The target was the flagellar secretion chaperone FliS from Paenibacillus.

Target sequence: MTAPKEQLLLLLYNVAIKACKEAKETIVQKDYGQAHKHLLKAQEVLLELMITLDQNIPISEHLTKLYDYFIDQLIEANVKKDAAPVDQVLTFLIELRDTWAEAAKKARTGGAAVPAATTAAPSAASSASAHG

Starting minibinder: QIKLFKDGDDGFTPEGQRLADELFDYIMSNKRKIRLAKEGSSSVTPEELKEAKKNLKEVRKKISEAQTELLKKLSSEIAAKGIEKVYNDIFVNN

Predicted structure:
């Protein structure tokens, strides 16, 4: 594992996002075996994100509840073979990923002015030295 | 300078996809070894179990540090606003 740790966080979000997209597609196609596989993959990523939170940070309580809610929605989607809860999770995961990407960009620039926006929608600026 | 994500559709570049697959497989491989050992499987030696626990602890530390740094330092205001917006959309405003 040679990627910078901020990239690991963003990579995990995109694993979950892609798994949710694939779960939606396979539910619509009635390929429930593949849907199950994709939903479990997204759940595993969300679990890792939740258990690695530092609980001494006040906002982590809300983030834990968000991850737990997403897991519950993906379980419901799998049980009911319903893509609607997956679509909801997908929408919020994209918002959170974009939030993390903007935060990471600000942290790298050391406090340089960032254009004023109430919700960050930065391009995911990624550079990685892949050595492993 | 590797671009991990495609613009506008949340897809991975080829390198981003490779790294994401490697990361997920790495985590799940170590978790599987720990689970098999707890279930009494003889296919996991004590040394393999010890290594799997170490590997999982190290990658989880990196994920934890990334979340912690972004929540505590210069970026904390941005992260908090985004997280709270999603929380309120789900639990307060429905």
């Amino acid at each position: 594992m040679t990627a910078p740790k901020e990239q690991l966080l963003l990579l995990l979000y995109n694993v979950a996002i892609k798994a949710c997209k694939e779960a939606k597609e396979t539910i619509v196609q009635k390929d429930y075996g593949q849907a199950h596989k994709h939903l479990l993959k997204a759940q595993e990523v969300l679990l890792e994100l939740m258990i690695t939170l530092d609980q001494n940070i006040p906002i982590s309580e809300h983030l834990t509840k968000l991850y737990d809610y997403f897991i519950d929605q993906l379980i419901e989607a799998n049980v009911k073979k319903d893509a609607a809860p997956v679509d909801q999770v997908l929408t919020f995961l994209i918002e959170l990923r974009d939030t993390w990407a903007e935060a990471a960009k600000k942290a790298r620039t050391g406090g340089a002015a960032v254009p004023a926006a109430t919700t960050a929608a930065p391009s995911a600026a990624s550079s990685a030295s892949a050595h492993g | 300078q590797i671009k991990l994500f495609k613009d506008g559709d949340d897809g991975f570049t080829p390198e981003g996809q490779r790294l994401a697959d490697e990361l997920f497989d790495y985590i799940m491989s170590n978790k599987r070894k720990i689970r098999l050992a707890k279930e009494g499987s003889s296919s996991v030696t004590p040394e393999e179990l010890k290594e799997a626990k170490k590997n999982l602890k190290e990658v989880r530390k990196k994920i934890s540090e990334a979340q912690t740094e972004l929540l505590k330092k210069l970026s904390s205001e941005i992260a908090a606003k985004g997280i709270e917006k999603v929380y309120n959309d789900i639990f307060v405003n429905n």

All structures and binding effects described here were computed rather than measured, and experiments might show otherwise.

The first candidate carried L74F, and its predicted consequence was stronger binding. Leu74, in the loop between the binder's second and third helices, had only grazed the target's Lys106, Gly110 and Gly111. Phenylalanine settled against Lys106 and Ala107, probably because its broad ring covered their nonpolar surfaces more fully. This design became the current lead.

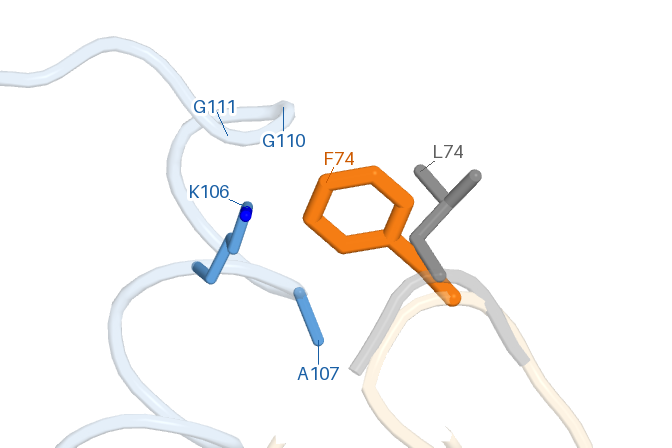
L74F beside target Lys106, Ala107, Gly110 and Gly111, with the old side chain in gray, the new one in orange and target residues in blue. Dashes in these pictures mark polar contacts in a single prediction; only those that persist from model to model count as bonds in the text.

In the A79Q + V86L + Y87H variant, predicted recognition of the target was intact, and the current lead was retained. In the binder's third helix, Gln79 found no lasting partner, while Leu86 kept the target's Leu66, Phe92 and Leu96 but left Glu95. His87 only brushed the target's His62, Lys65 and Leu66, against which tyrosine had rested, suggesting some tolerance in this region.

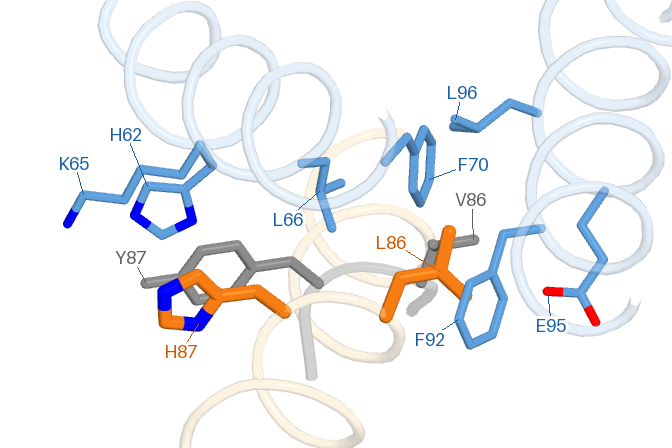
V86L and Y87H near target His62, Lys65, Leu66, Phe92 and Leu96.

Engineered into the current lead, F24Y preserved modelled binding and was not adopted. The ring, on the binder's first helix, still lay against the target's Val15, Lys41 and Val45, although it lost Glu44. The added hydroxyl apparently offered no net advantage.

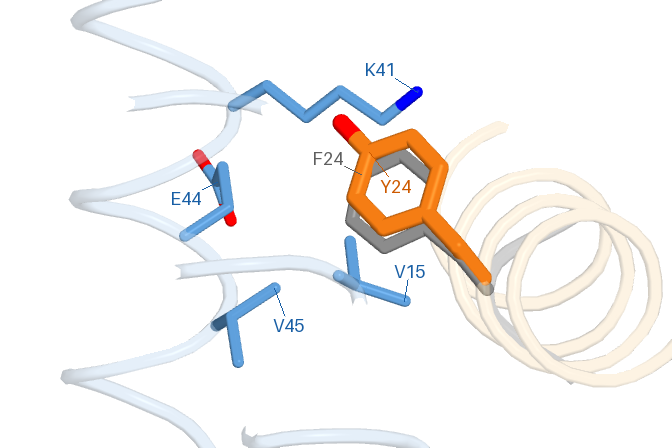
F24Y with target Val15, Lys41, Glu44 and Val45.

The computed affinity of the I90V variant seemed the same as that of the current lead, which stayed in place. Near the end of the binder's third helix, the shorter valine kept the target's Tyr69 and Phe92 and exchanged Phe70 for Leu66. Either branched side chain appeared to suit this hydrophobic patch.

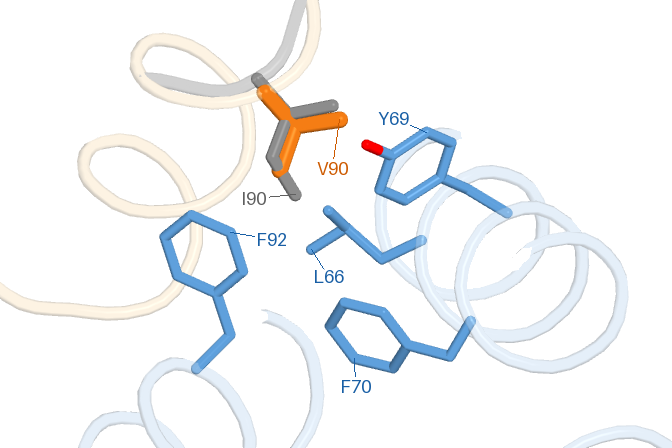
I90V among target Leu66, Tyr69, Phe70 and Phe92.

Modelling D10N + L19V + K31I suggested unchanged binding, and the candidate was set aside. In the binder's opening loop, Asn10 traded a salt bridge to the target's Lys21 for hydrogen bonds to Asn14 and Asp98 and contact with Arg97. On the first helix, Val19 drew back from target Leu11, and Ile31 gave up salt bridges to Glu44 and Glu48. Gains may have offset losses.

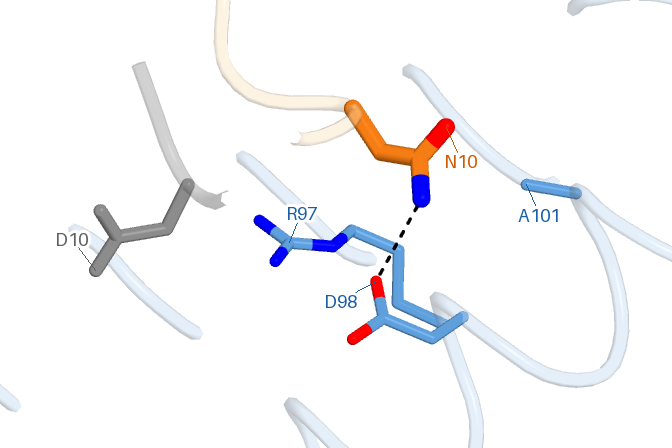
D10N near target Arg97, Asp98 and Ala101, with the old binder superimposed on the new pose.

V86I + Y87W + I90M left the predicted interaction essentially as it was, so none of these replacements was kept. The binder's Ile86 and Trp87 retained their predecessors' partners, and Met90 shifted from the target's Phe70 to Leu66, as valine had. This face of the third helix seemed to accept nonpolar side chains of several shapes.

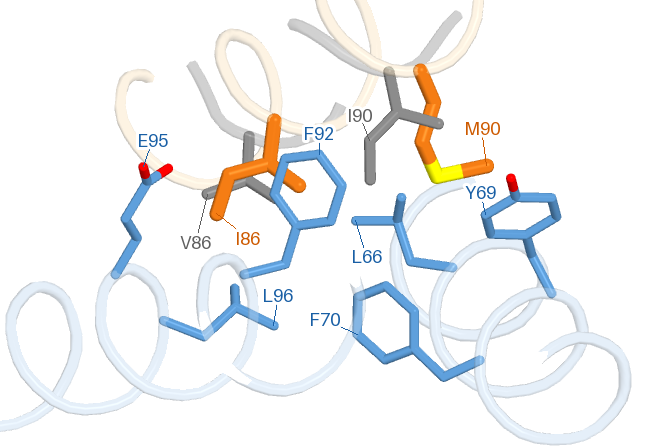
V86I and I90M against target Leu66, Tyr69, Phe70, Phe92 and Leu96.

The predicted consequence of Q17E + E22D + R60V was weaker binding, and the candidate was dropped. On the binder's first helix, Glu17 gained a salt bridge to the target's Lys18, while Asp22 lost a faint contact with Met1. On the second, Arg60 had paired with target Glu48 and lain across Ile51 and Thr52, whereas valine reached only Thr52. Losing arginine's charge and length was a plausible cause, though it was not tested alone.

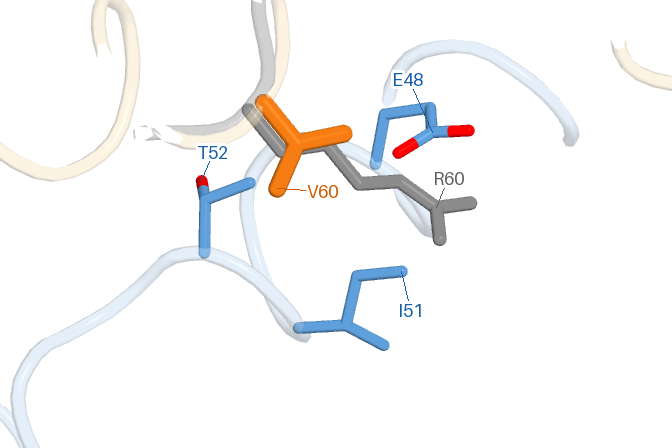
R60V opposite target Glu48, Ile51 and Thr52.

In the I78Y + E84N + Y87L variant, modelled recognition was undiminished but no better, leaving the current lead unchanged. Along the binder's third helix, Tyr78 moved from the target's Glu102 and Lys106 to Val114, Asn84 lost the hydrogen bond to His62, and Leu87 kept His62 and Leu66 but not Lys65. The contacts did not explain why these losses were tolerated.

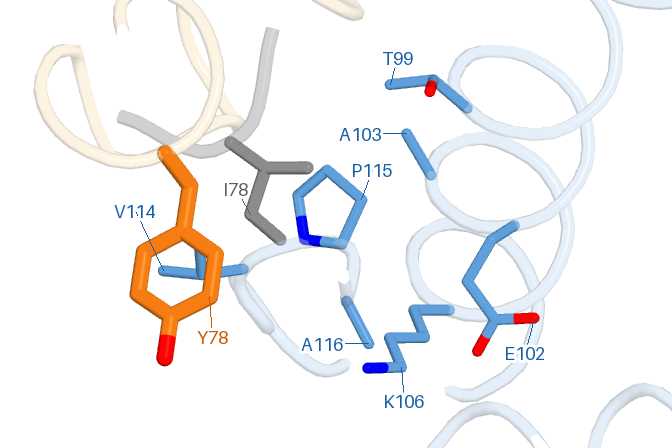
I78Y with target Glu102, Lys106 and Val114.

Introduced into the current lead, Q1F + F5Y + R60K loosened predicted binding and was discarded. At the binder's N-terminus, Phe1 gained contact with the target's Leu10 and Arg108, but Tyr5 lost phenylalanine's close fit against Leu10, Asn14 and Arg97. Binder Lys60, although still positive, lost both Glu48 and Ile51, hinting that charge alone could not substitute for arginine.

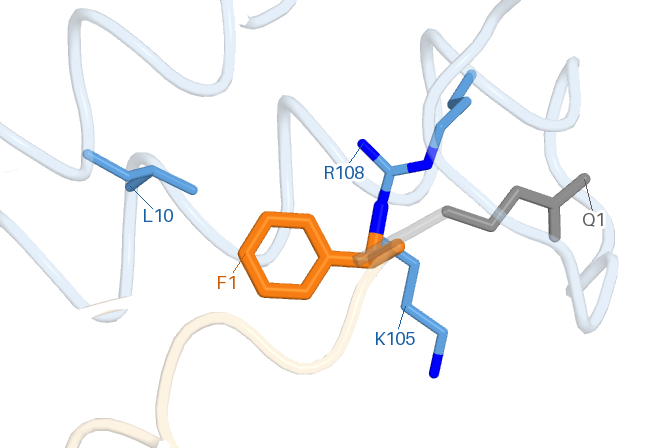
Q1F near target Leu10, Lys105 and Arg108, with the old binder superimposed on the new pose.

The F5M + L70E + D89A variant appeared to have a lower computed affinity than the current lead and was not pursued. Leu70, on the binder's second helix, had nestled among the target's Glu6, Trp100, Ala103 and Ala104; glutamate kept only Trp100. A carboxylate probably suited this largely nonpolar site poorly, although binder Met5 also lost target Leu10 and Asn14. Binder Ala89 removed a like-charge encounter with Glu95, without rescuing the combination.

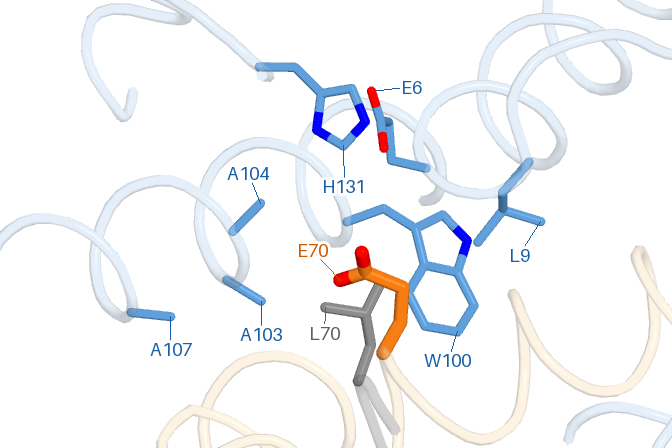
L70E among target Glu6, Trp100, Ala103 and Ala104.

Modelling L19F + A20E + L23W suggested poorer binding, so the current lead stood. All three replacements lay on the binder's first helix, facing the target's Leu11. Phe19 kept that contact, Glu20 added Val15, and Trp23 lost Leu12. A charge beside hydrophobic residues, or an indole too bulky for leucine's niche, could have been responsible.

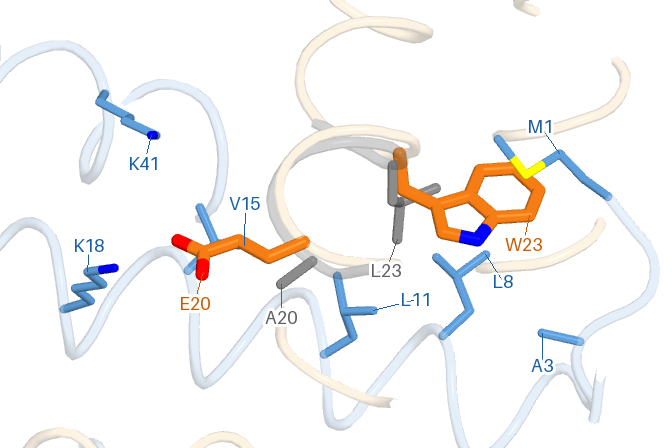
L23W and A20E beside target Met1, Leu8, Leu11 and Val15.

L23I + L71K + K72R weakened the predicted interaction and was likewise left behind. The binder's Ile23, like tryptophan before it, missed the target's Leu12. At the end of the second helix, Arg72 formed a salt bridge with target Asp54, and Lys71 left Ile57 and hydrogen-bonded to Ser60. Its charge now sat among Ile59, Leu63 and Trp100, which may have cost more than the polar contacts returned.

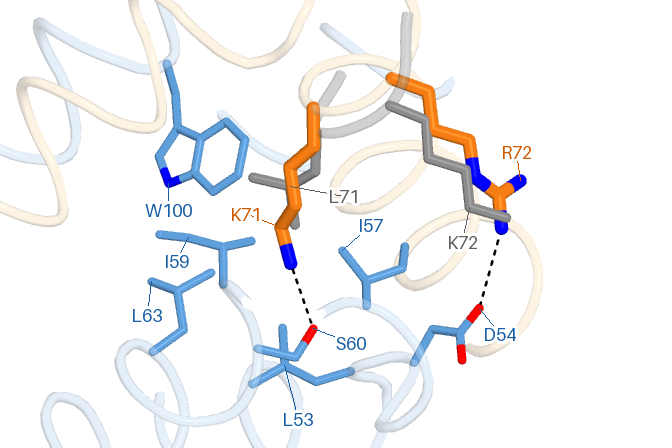
L71K and K72R near target Asp54, Ile57, Ile59, Ser60 and Trp100.

The predicted consequence of Q67R + L71I + E84Q was stronger binding, and this candidate became the current lead. On the binder's second helix, Arg67 kept glutamine's contacts with the target's Leu9, Leu49, Thr52, Leu53 and Trp100, while lying closer against Thr52 and adding a hydrogen bond to its backbone. Binder Ile71 retained leucine's hydrophobic partners, and Gln84 still hydrogen-bonded to target His62. Arginine, with its long stem and hydrogen-donating tip, was the likeliest contributor, but its effect was not isolated.

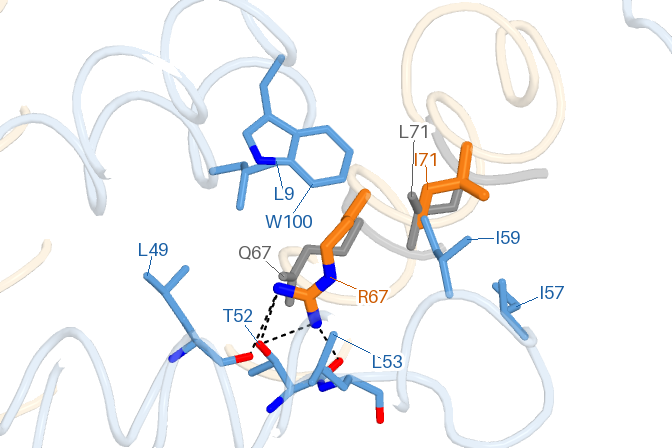
Q67R and L71I with target Leu9, Leu49, Thr52, Leu53, Ile57, Ile59 and Trp100.

In the L4Y + I63M + Q84I variant, predicted recognition was far poorer, and the candidate was rejected. The binder's Tyr4 lost the target's Leu10, Met63 kept Leu8 and Leu12 but left Thr52, and Ile84 replaced the His62 hydrogen bond with nonpolar contact. Since asparagine had lost that bond without evident penalty, suspicion fell more on positions 4 and 63, though these modest changes did not fully explain so large a decline.

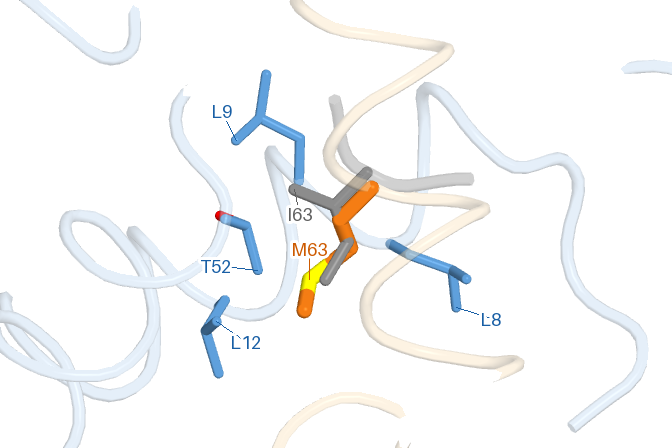
I63M between target Leu8, Leu9, Leu12 and Thr52.

Built into the current lead, K3E + F24Y + T68S preserved modelled binding and was not taken up. Binder residue 3 stayed clear of the target with either charge, Tyr24 behaved as before, and Ser68 only skimmed the target's Ile57. The threonine methyl group therefore seemed dispensable in this combination.

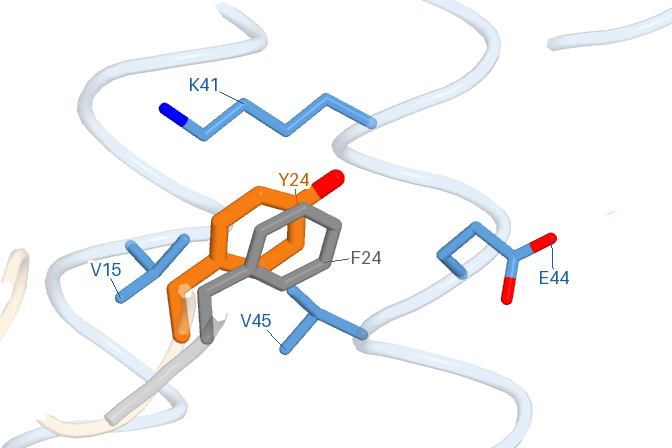
F24Y facing target Val15, Lys41, Glu44 and Val45.

The expected affinity of the R67Q + K72E + I90V variant was lower than that of the current lead, which was retained. Back at binder position 67, glutamine lacked arginine's hydrogen bonds to the backbone of the target's Leu49 and Thr52. Binder Glu72 met target Ile57, and Val90 repeated its earlier contacts. Because I90V alone had been neutral, the result strengthened the case for Arg67, although Glu72 could have contributed.

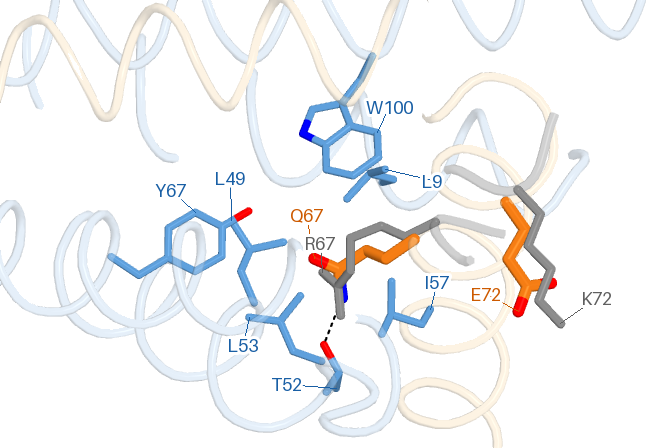
R67Q and K72E near target Leu49, Thr52, Leu53, Ile57 and Trp100.

Modelling V59M + R60N + E65Y suggested much poorer binding, and these second-helix replacements were abandoned. The binder's Met59 fitted more closely against the target's Leu8, but Asn60 reduced the Glu48 salt bridge to a hydrogen bond and lost Ile51. Binder Tyr65 forfeited glutamate's salt bridge to Lys5 and found no other partner. Removing both ion pairs from one helix plausibly accounted for the large decline.

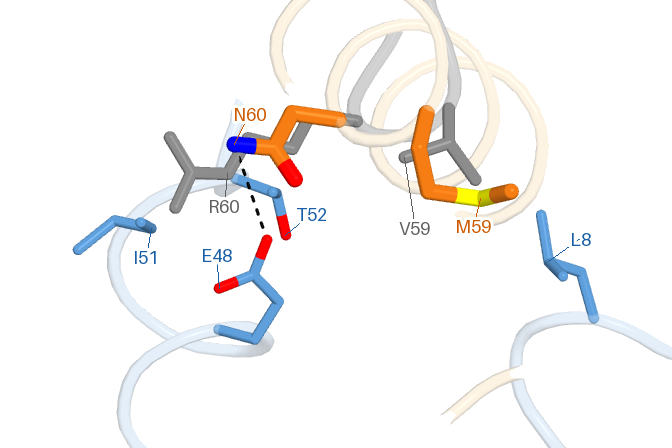
R60N and V59M with target Leu8, Glu48, Ile51 and Thr52.

F24Y + S75P + I90V strengthened the predicted interaction and was carried forward as the current lead. The binder's Tyr24 and Val90 made the same contacts as when each had been neutral alone, and residue 75 had no persistent partner as either serine or proline. Proline may have stiffened the start of the third helix, where binder Ala79 now reached the target's Ile59. Direct contacts did not explain the gain, however, and a combined effect remained possible.

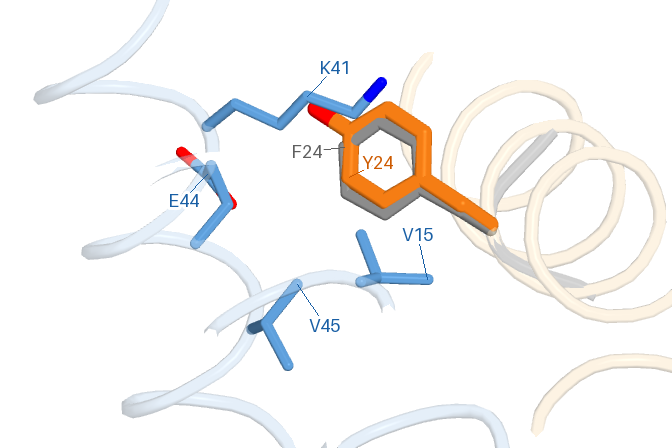
F24Y alongside target Val15, Lys41, Glu44 and Val45.

The predicted consequence of F12Y + L19F + K72F was weaker binding, so the current lead was kept. In the binder's opening loop, Tyr12 added hydrogen bonds to the backbone of the target's Leu11, Asn14 and Val15. Binder Phe19 still met Leu11, while Phe72 made no sustained contact. Nearby, binder Ile71 lost target Ile57 and Phe74 lost Ala103, so disturbed packing may have outweighed the new bonds.

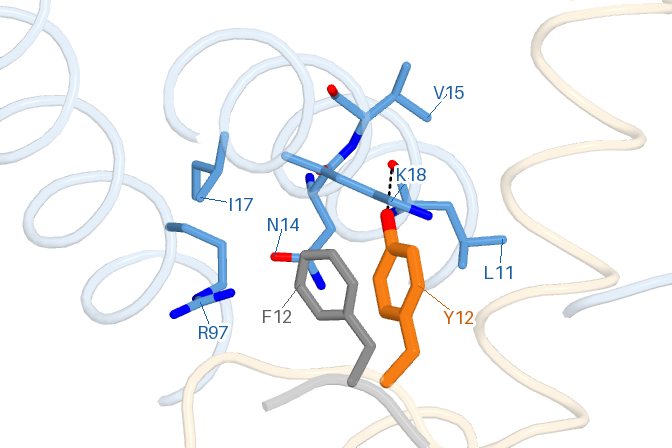
F12Y near target Leu11, Asn14 and Val15.

The best design overall carried F24Y + Q67R + L71I + L74F + S75P + E84Q + I90V. It was predicted to bind far better than the starting design, with a confidently modelled interface.

Final minibinder: QIKLFKDGDDGFTPEGQRLADELYDYIMSNKRKIRLAKEGSSSVTPEELKEAKKNLKEVRKKISEARTELIKKFPSEIAAKGIQKVYNDVFVNN

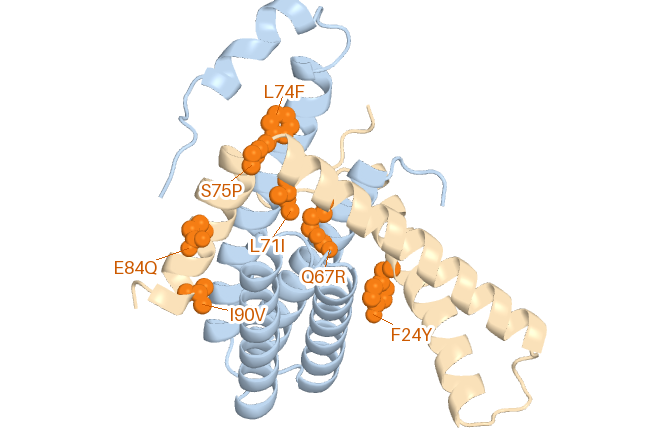
The final complex, with the target in pale blue, the binder in pale orange and side chains that differ from the start as orange spheres.

Taken together, the predictions favored a binder whose second helix combined long charged side chains with compact hydrophobic ones. The favored charges were Arg60 against the target's Glu48, Arg67 at the backbone of Leu49 and Thr52, and Glu65 opposite Lys5. Between and beyond them, binder Ile63 covered target Leu8 and Leu12, while Leu70 and an aliphatic residue at 71 occupied the surface around Trp100. The only replacement to improve predicted binding on its own put phenylalanine at binder position 74, against target Lys106 and Ala107.

Elsewhere, the predictions favored keeping binder Leu4, Phe5 and Leu23 along the target's stretch from Leu8 to Asn14, with either phenylalanine or tyrosine at 24. Binder positions 86, 87 and 90 accepted varied, mostly nonpolar side chains against the target's Leu66 region, and proline at 75 accompanied a gain. The changes to avoid, all inferred from combined replacements, were removing Arg60, Glu65 or Arg67, placing charges at 20, 70 or 71, and reshaping the hydrophobic residues at 4, 5, 19, 23 or 63, with the caveat that a smaller valine at 19 was tolerated.